Designing a nanobody against a YafQ family toxin

The target was a YafQ family toxin from a type II toxin-antitoxin system of the Terrabacteria group. The site covered its N-terminal loop and strand, together with the neighbouring helical surface.

Target sequence: MYLEADYAPAFRRDIKRLQKKHIDTKPLRDLIQLVLENSVESKETLRRRHMMHTLKGEWQGSYECHVANAGDWLIIWSETNELAYFQRTGSHDELFR

Starting nanobody: QWQLVESGGGLVQAGGSLRLSCTASGFTFSIKVMGWYRQTAGNEREWVAAIKRRGGTKYADSVKGRFTISRDNAKNTVYLQMNSLKPEDTAVYYCAADLVAIGLFGPEDAYWGQGTPVTVSS

This is the structural model for those sequences.
């Protein structure tokens, strides 16, 4: 039921960047937990409250969510049946420039 | 209400071995990522090893090939087998548990044990 998680080197660098800016990373941690729970309810929360959708182009097959209700803060990841692979997090400009 | 209890620390000669154990209660052990950190006096806690829900492992470069992490979900226990010990391995060893990842956001996001001291003499 719970997915395993892997984190790309770029994702780890993105987190360090957020921490250097003194951004509260709890919303990001909570969202990752929803992804890993991988339940019908958690996926519904991701769709309804975090605007989860699939990406195209360079990120074909990956998902995107808004991490918090306010501000420009996104997370990109891909999934298998057993694993979530977290790729990037940050502002739209940081991820899609 | 939850607990993580480490055991198996002690004094050992360089080149020797120790096996640390950490037994958990008060939370669902099987869904947690488990790990070990260590701390020397005056320093921040240093990540040592982690083991995923289904047994995948990762190690700090300083311990690869010498330390092995394992888990027994039936016993709610994670282990750290430490071989070829060096004086630099001297530290208090802490067990950690987390739903997300050990060490991704920093040590304050995990559940921690009280620690078990390990001393490696030359």
């Amino acid at each position: 039921m719970y997915l395993e998680a892997d984190y790309a080197p770029a994702f780890r660098r993105d987190i360090k960047r957020l921490q250097k800016k003194h951004i509260d990373t709890k919303p990001l941690r909570d969202l990752i937990q929803l992804v890993l729970e991988n339940s019908v309810e958690s996926k519904e929360t991701l769709r309804r409250r975090h605007m989860m959708h699939t990406l195209k182009g360079e990120w074909q097959g990956s998902y995107e969510c808004h991490v918090a209700n306010a501000g420009d803060w996104l997370i990109i990841w891909s999934e298998t049946n057993e694993l979530a692979y977290f790729q990037r997090t940050g502002s739209h400009d940081e991820l899609f420039r | 209400q939850w607990q993580l209890v480490e055991s198996g620390g002690g004094l050992v000669q360089a080149g020797g071995s120790l096996r640390l154990s950490c037994t958990a209660s008060g939370f669902t052990f099987s869904i947690k990522v488990m790990g070990w950190y260590r701390q020397t006096a005056g320093n921040e806690r240093e990540w040592v090893a982690a083991i995923k829900r289904r047994g995948g492992t990762k190690y700090a470069d300083s311990v690869k090939g010498r330390f092995t992490i394992s888990r027994d979900n039936a016993k709610n226990t994670v282990y750290l087998q430490m071989n070829s010990l060096k004086p630099e391995d001297t530290a208090v060893y802490y067990c950690a548990a987390d739903l997300v990842a050990i060490g991704l956001f920093g040590p304050e996001d995990a559940y921690w044990g009280q620690g078990t001291p390990v001393t490696v003499s030359s």

Every structure here, and every gain, loss or unchanged result, was computed rather than measured.

In the starting model, the nanobody's CDR2 loop lay along target Tyr2 to Asp6, while CDR3 reached target Tyr7 and the helices, and CDR1 touched target Tyr2. Each trial mutated the parent, meaning the best nanobody found up to that point.

Trial 1 changed Lys32 to Tyr and Ala110 to Leu, and ranked far better than the starting design. Neither position, in CDR1 and CDR3 respectively, held a consistent contact with the target before or after. Elsewhere, binder Arg53 and Arg54 stopped packing against target Glu4, and binder Val100 against target Arg29. The contacts did not explain the gain. Both mutations were carried forward.

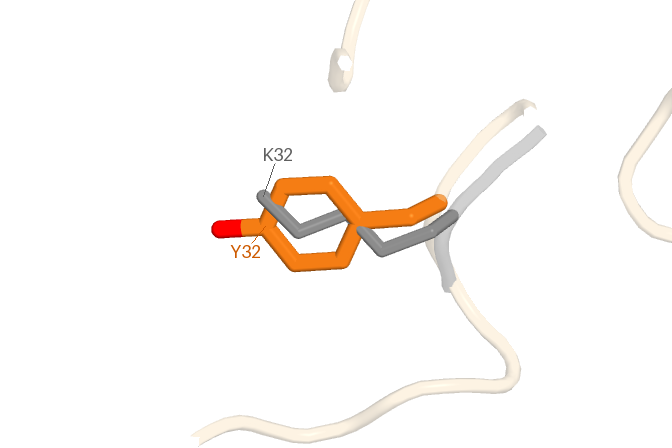
Lys32 to Tyr, with the old side chain gray and the new one orange; target residues are blue in the close-ups, but none is near enough to appear here. Each close-up shows one of several predicted models, with close polar atoms joined by dashes; the text follows the consensus of the predictions, so the two can differ.

Trial 2, Lys52 to Tyr with Arg54 to Asn, was predicted to be strongly damaging. In CDR2, Lys52 had rested against target Glu4, hydrogen bonded to the Ala5 backbone and formed a salt bridge with Asp6, whereas tyrosine only grazed Ala5 and Tyr7. Asn54 stayed in contact with target Glu4 but lacked the arginine's salt bridge to it and hydrogen bond to the Tyr2 backbone. Losing these polar links may have loosened CDR2. The parent stayed.

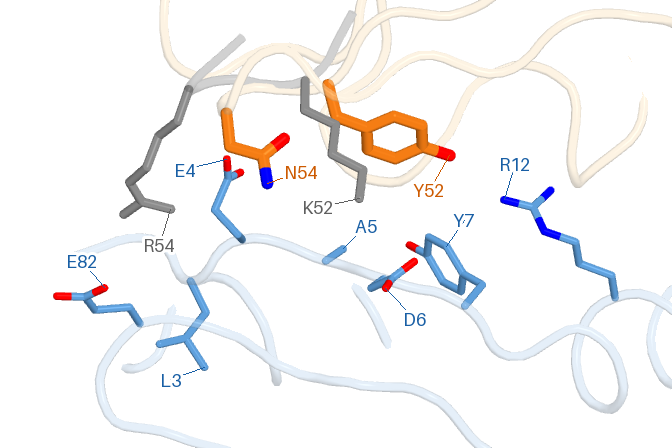
Arg54 to Asn and Lys52 to Tyr beside target Glu4, Ala5, Asp6 and Tyr7.

Trial 3 paired Lys52 to His with Gly103 to Ile and ranked far worse. The variant could not be placed reliably on the target, leaving its contacts unknown. Histidine is shorter than lysine and mostly uncharged, while isoleucine added bulk at a CDR3 glycine that had just brushed target Arg12. Either could have been responsible, and neither was kept.

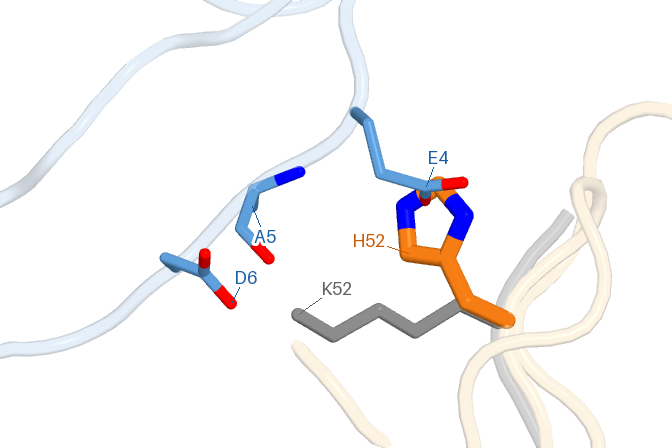
Lys52 to His, overlaid on the parent's pose, near target Glu4, Ala5 and Asp6.

In trial 4, Lys52 to Tyr and Asp98 to Arg ranked far worse and were discarded. No dependable model of the complex emerged. In the parent, Lys52 had paired with target Asp6, and Asp98 in CDR3 with target Arg29. The mutations removed one charge and reversed the other, plausibly setting up repulsion from Arg29.

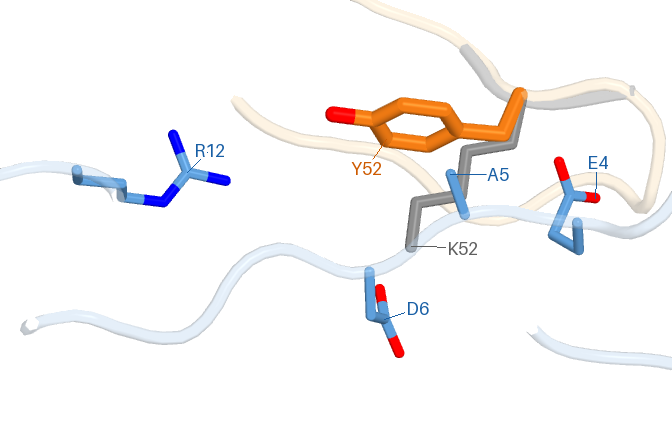
Lys52 to Tyr, overlaid on the parent's pose, with target Glu4, Ala5, Asp6 and Arg12.

Trial 5 changed Asp98 to Gln and Leu99 to Tyr, a combination predicted to be severely damaging. Its placement was uncertain. Neutral glutamine could not supply the salt bridge to target Arg29, and tyrosine may have been too large where Leu99 had lain. The parent was retained.

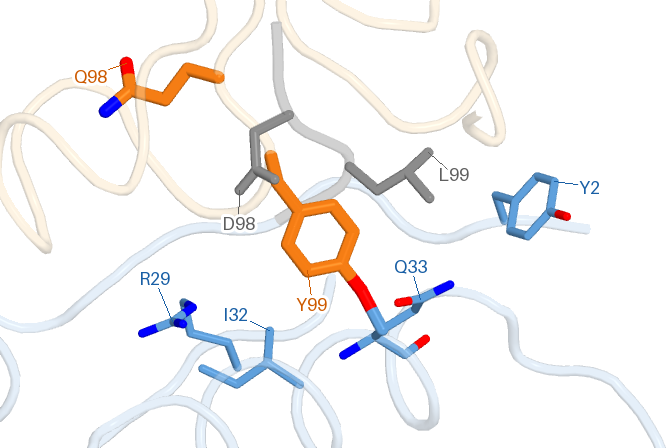
Leu99 to Tyr and Asp98 to Gln near target Tyr2, Arg29, Ile32 and Gln33.

Trial 6 combined Lys52 to Phe with Arg54 to Gly and ranked far worse. There was no trustworthy pose to inspect, but neither new residue has a side chain able to make the parent's hydrogen bonds or salt bridges along target Tyr2 to Asp6. That loss probably contributed, and both mutations were dropped.

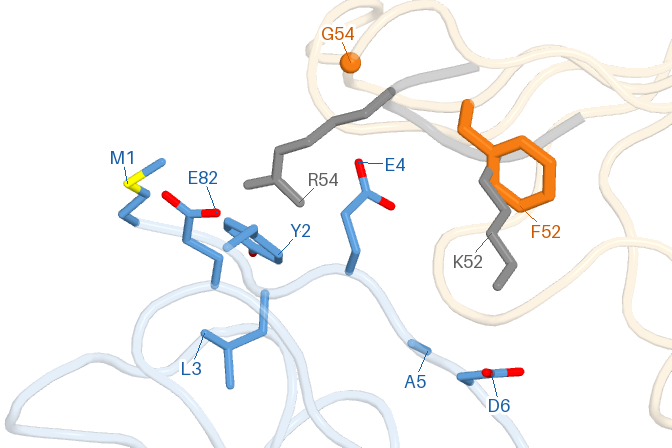
Arg54 to Gly and Lys52 to Phe alongside target Tyr2, Glu4 and Asp6.

Trial 7, Lys52 to Arg with Leu104 to Trp, was predicted to be highly damaging and was set aside. The binding geometry was unresolved. Leu104 in CDR3 had nestled against target Tyr7 and Arg12, where tryptophan may not have fitted. Arginine preserved the charge at position 52, but its broader tip could also have been at fault.

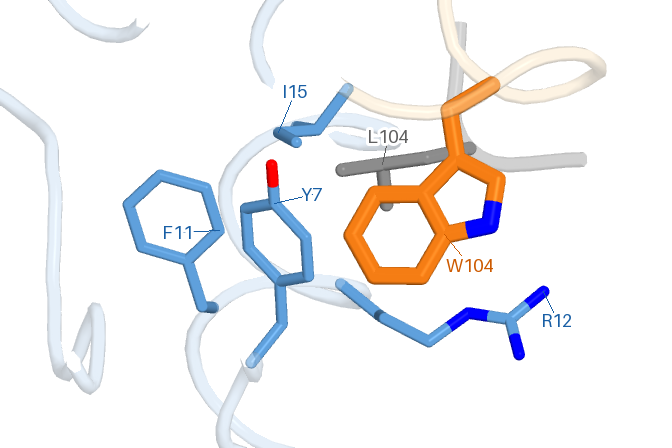
Leu104 to Trp beside target Tyr7, Phe11, Arg12 and Ile15.

Trial 8 changed Arg53 to Asn and Phe105 to Trp, and was predicted to be strongly advantageous. Arg53 had touched target Tyr2 and made a salt bridge and a backbone hydrogen bond with Glu4. Asparagine instead bonded to the target's Leu3 backbone and leaned on Glu4. Trp105 covered the same helical patch as phenylalanine, target Ile15, Thr25, Leu28, Arg29 and Ile32, and its larger ring may have filled this largely nonpolar surface better.

In CDR1, Thr28 and Ser30 gained packing against target Tyr2, and Thr28 a hydrogen bond to target Glu37. Meanwhile, binder Lys52 and Arg54 lost their salt bridges and Lys52 its bond to target Ala5, suggesting that those links were dispensable in this arrangement. The credit could not be divided between the mutations, and both entered the new parent.

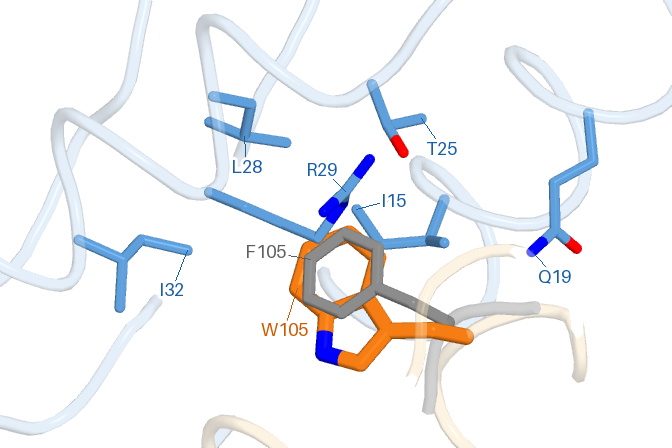
Phe105 to Trp among target Ile15, Thr25, Leu28, Arg29 and Ile32.

Trial 9 paired Arg54 to Gly with Trp105 to Phe and ranked far worse than this parent. Glycine hardly reached target Glu4 and lost the hydrogen bonds to it and to Tyr2. Phe105 retained the helical contacts and added a backbone hydrogen bond to target Gln19. Binder Ile31, Lys52 and Ala101 lost packing against target Glu37, Glu4 and Tyr7, respectively. The interface seemed to have thinned broadly, and the parent stayed.

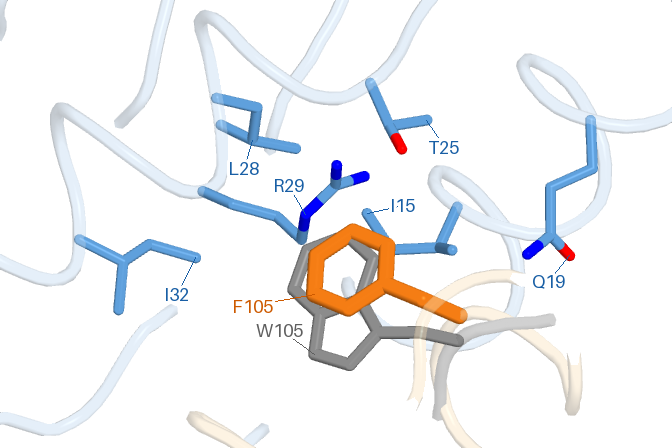
Trp105 to Phe with target Ile15, Gln19, Leu28 and Ile32.

In trial 10, Arg54 to Ile and Gly103 to Ala were predicted to be very damaging. The model gave no clear placement. An isoleucine side chain cannot hydrogen bond to the target's Tyr2 backbone, and alanine may have disturbed the loop shape that let the Gly103 backbone bond to target Arg12. Neither was adopted.

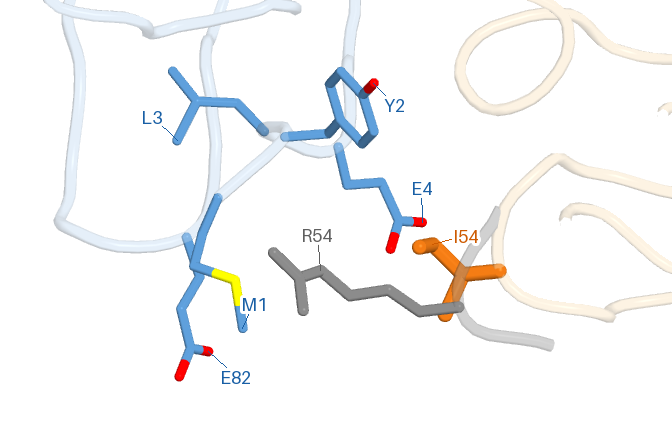
Arg54 to Ile near target Tyr2, Leu3, Glu4 and Glu82.

Trial 11, Ile31 to Asp with Arg54 to Met, ranked far worse and was rejected. Its contacts could not be established. Ile31 had sat among target Tyr2, Gln33, Leu36 and Glu37, so aspartate would have put a negative charge against nonpolar surface and another acid. Methionine offered length without arginine's hydrogen bond donors. Both were plausible liabilities.

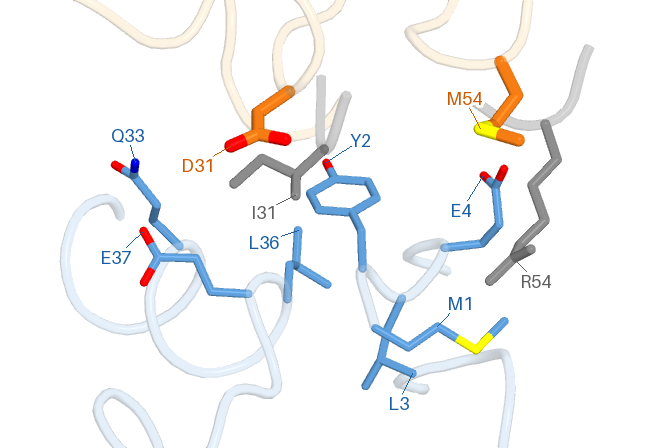
Ile31 to Asp and Arg54 to Met with target Tyr2, Glu4, Leu36 and Glu37.

Trial 12 introduced Val100 to Lys and Asp109 to Phe, which were predicted to be severely damaging. No reliable pose was found. Val100 had occupied a hydrophobic patch formed by target Ala5, Tyr7, Ile32 and Phe86, probably a poor home for a charge. Phenylalanine could not reproduce Asp109's hydrogen bond to target Thr25 or salt bridge with Arg29. The parent remained.

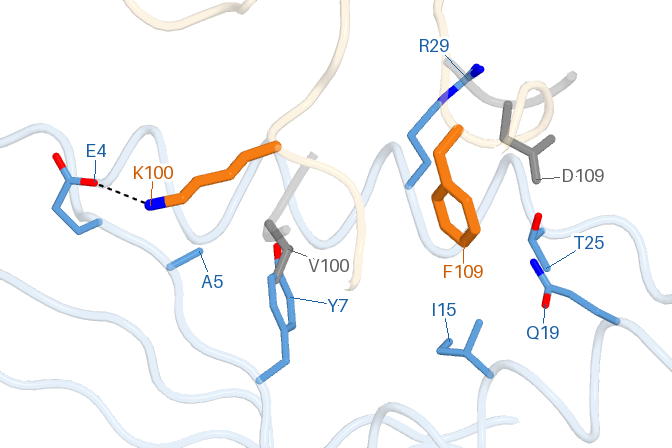
Val100 to Lys and Asp109 to Phe near target Ala5, Tyr7, Thr25 and Arg29.

With Lys52 to Arg and Arg54 to Tyr, trial 13 ranked far worse. Arg52 gained a salt bridge with target Glu4, and the binder's Asp109 backbone a hydrogen bond to target Arg29. Tyr54 still bonded to the target's Tyr2 backbone, but its own backbone no longer bonded to Glu4, and binder Asn53 lost its hold on target Leu3 and Glu4. The new links apparently did not compensate, and the variant was dropped.

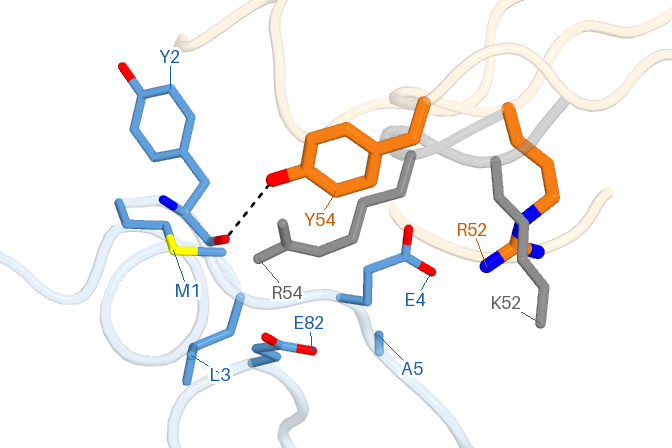
Arg54 to Tyr and Lys52 to Arg beside target Tyr2, Leu3 and Glu4.

Trial 14 changed Ser30 to Arg and Gly106 to Ser, and was predicted to be tolerated, ranking about level with the parent. Arg30 lay against target Tyr2 as serine had. Ser106 turned a glancing contact with target Gln19 into a hydrogen bond, and binder Arg54 picked up target Glu82. The added contacts brought no clear benefit, so the parent was kept.

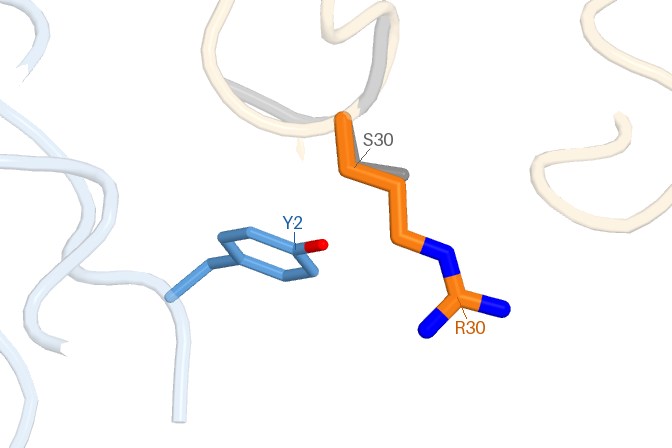
Ser30 to Arg next to target Tyr2.

Trial 15, Tyr32 to His with Gly106 to Phe, ranked far worse. Its position on the target was too uncertain to interpret. Tyr32 had by now acquired a hydrogen bond to target Gln33, which the shorter histidine may have missed, and phenylalanine may have crowded target Gln19. Both were discarded.

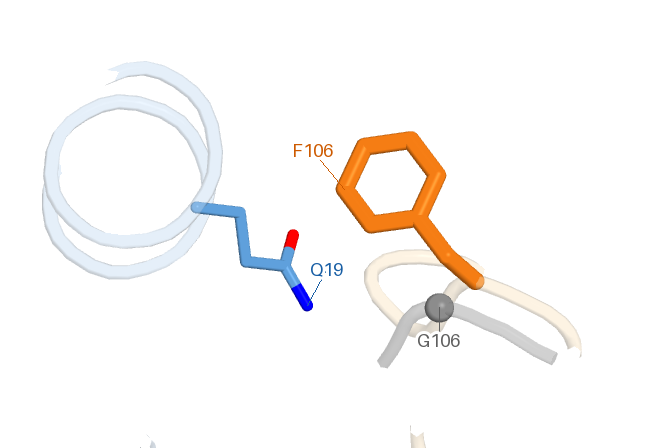
Gly106 to Phe next to target Gln19.

Trial 16 combined Val100 to Trp with Trp105 to Gln and was predicted to be strongly damaging. The pose shifted. Gln105 made no lasting contact, while Trp100 took over its helical patch and left target Ala5 and Phe86. CDR1 lost its contacts with target Glu37 and the bond from Tyr32 to target Gln33, although binder Thr28 now bonded to Gln33 and Lys52 paired with target Glu4. Covering the patch from another position apparently cost too much elsewhere, and the parent stayed.

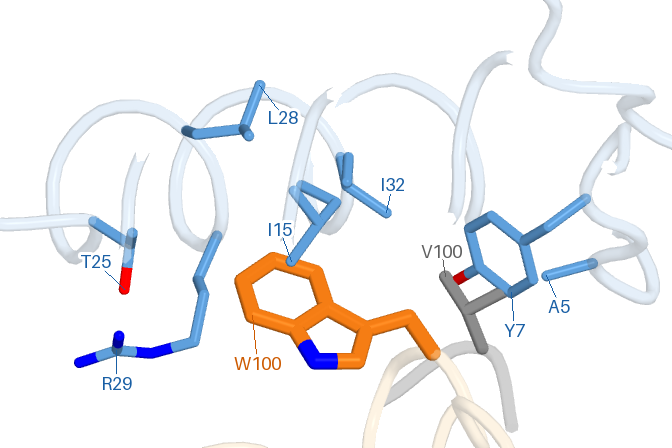
Val100 to Trp among target Ala5, Tyr7, Ile15, Leu28 and Ile32.

In trial 17, Ile31 to Thr and Trp105 to Phe ranked far worse and were not kept. Thr31 lost the isoleucine's packing, and binder Thr28 and Ser30 also let go of the target. Phe105 touched the same residues as tryptophan. CDR2 regained salt bridges to target Asp6 and Glu4 and bonded to the Glu82 backbone, but this seemingly could not offset the weakened CDR1 contact, the smaller ring, or both.

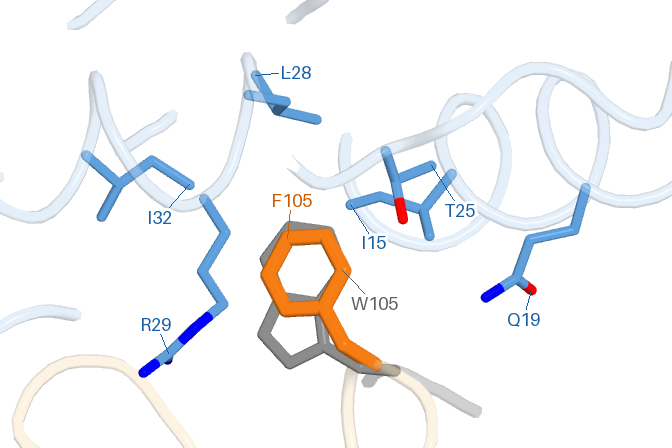
Trp105 to Phe facing target Ile15, Thr25, Leu28, Arg29 and Ile32.

The best design overall came from trial 8 and carried Lys32 to Tyr, Arg53 to Asn, Phe105 to Trp and Ala110 to Leu. It ranked far better than the start, with a confidently predicted interface.

Final nanobody: QWQLVESGGGLVQAGGSLRLSCTASGFTFSIYVMGWYRQTAGNEREWVAAIKNRGGTKYADSVKGRFTISRDNAKNTVYLQMNSLKPEDTAVYYCAADLVAIGLWGPEDLYWGQGTPVTVSS

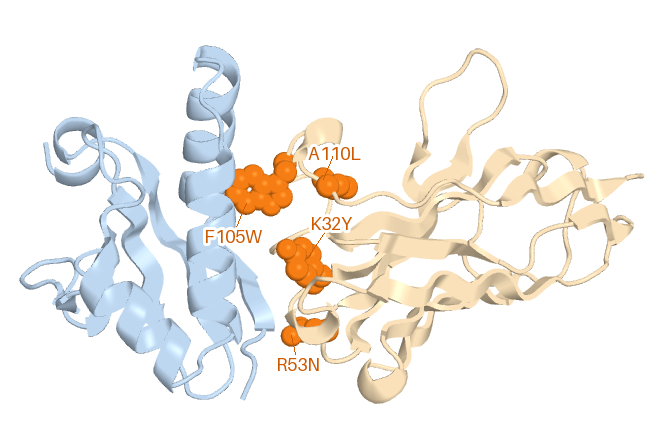
The final complex, with the target pale blue, the binder pale orange and side chains that differ from the start as orange spheres.

For this target, the predictions favored a hydrophobic CDR3 core: a large aromatic at 105 against target Ile15, Leu28 and Ile32, a compact valine at 100 against target Tyr7 and Phe86, and leucines at 99 and 104. They also favored keeping Gly103 and the acids at 98 and 109, the latter paired with target Arg29. In CDR1 they preferred nonpolar Ile31 against target Tyr2 and Leu36, with Thr28 and Tyr32 supplying hydrogen bonds. In CDR2 they preferred Lys52, Asn53 and Arg54, where hydrogen bonds to the target backbone seemed more valuable than extra salt bridges.

Because mutations came in pairs, each of these preferences was an inference. Arginine at 30 and serine at 106 were tolerated together. The predictions argued against replacing Lys52 or Arg54, putting a charge at 31 or 100, shrinking Trp105, or adding bulk at 99, 100, 103 or 104.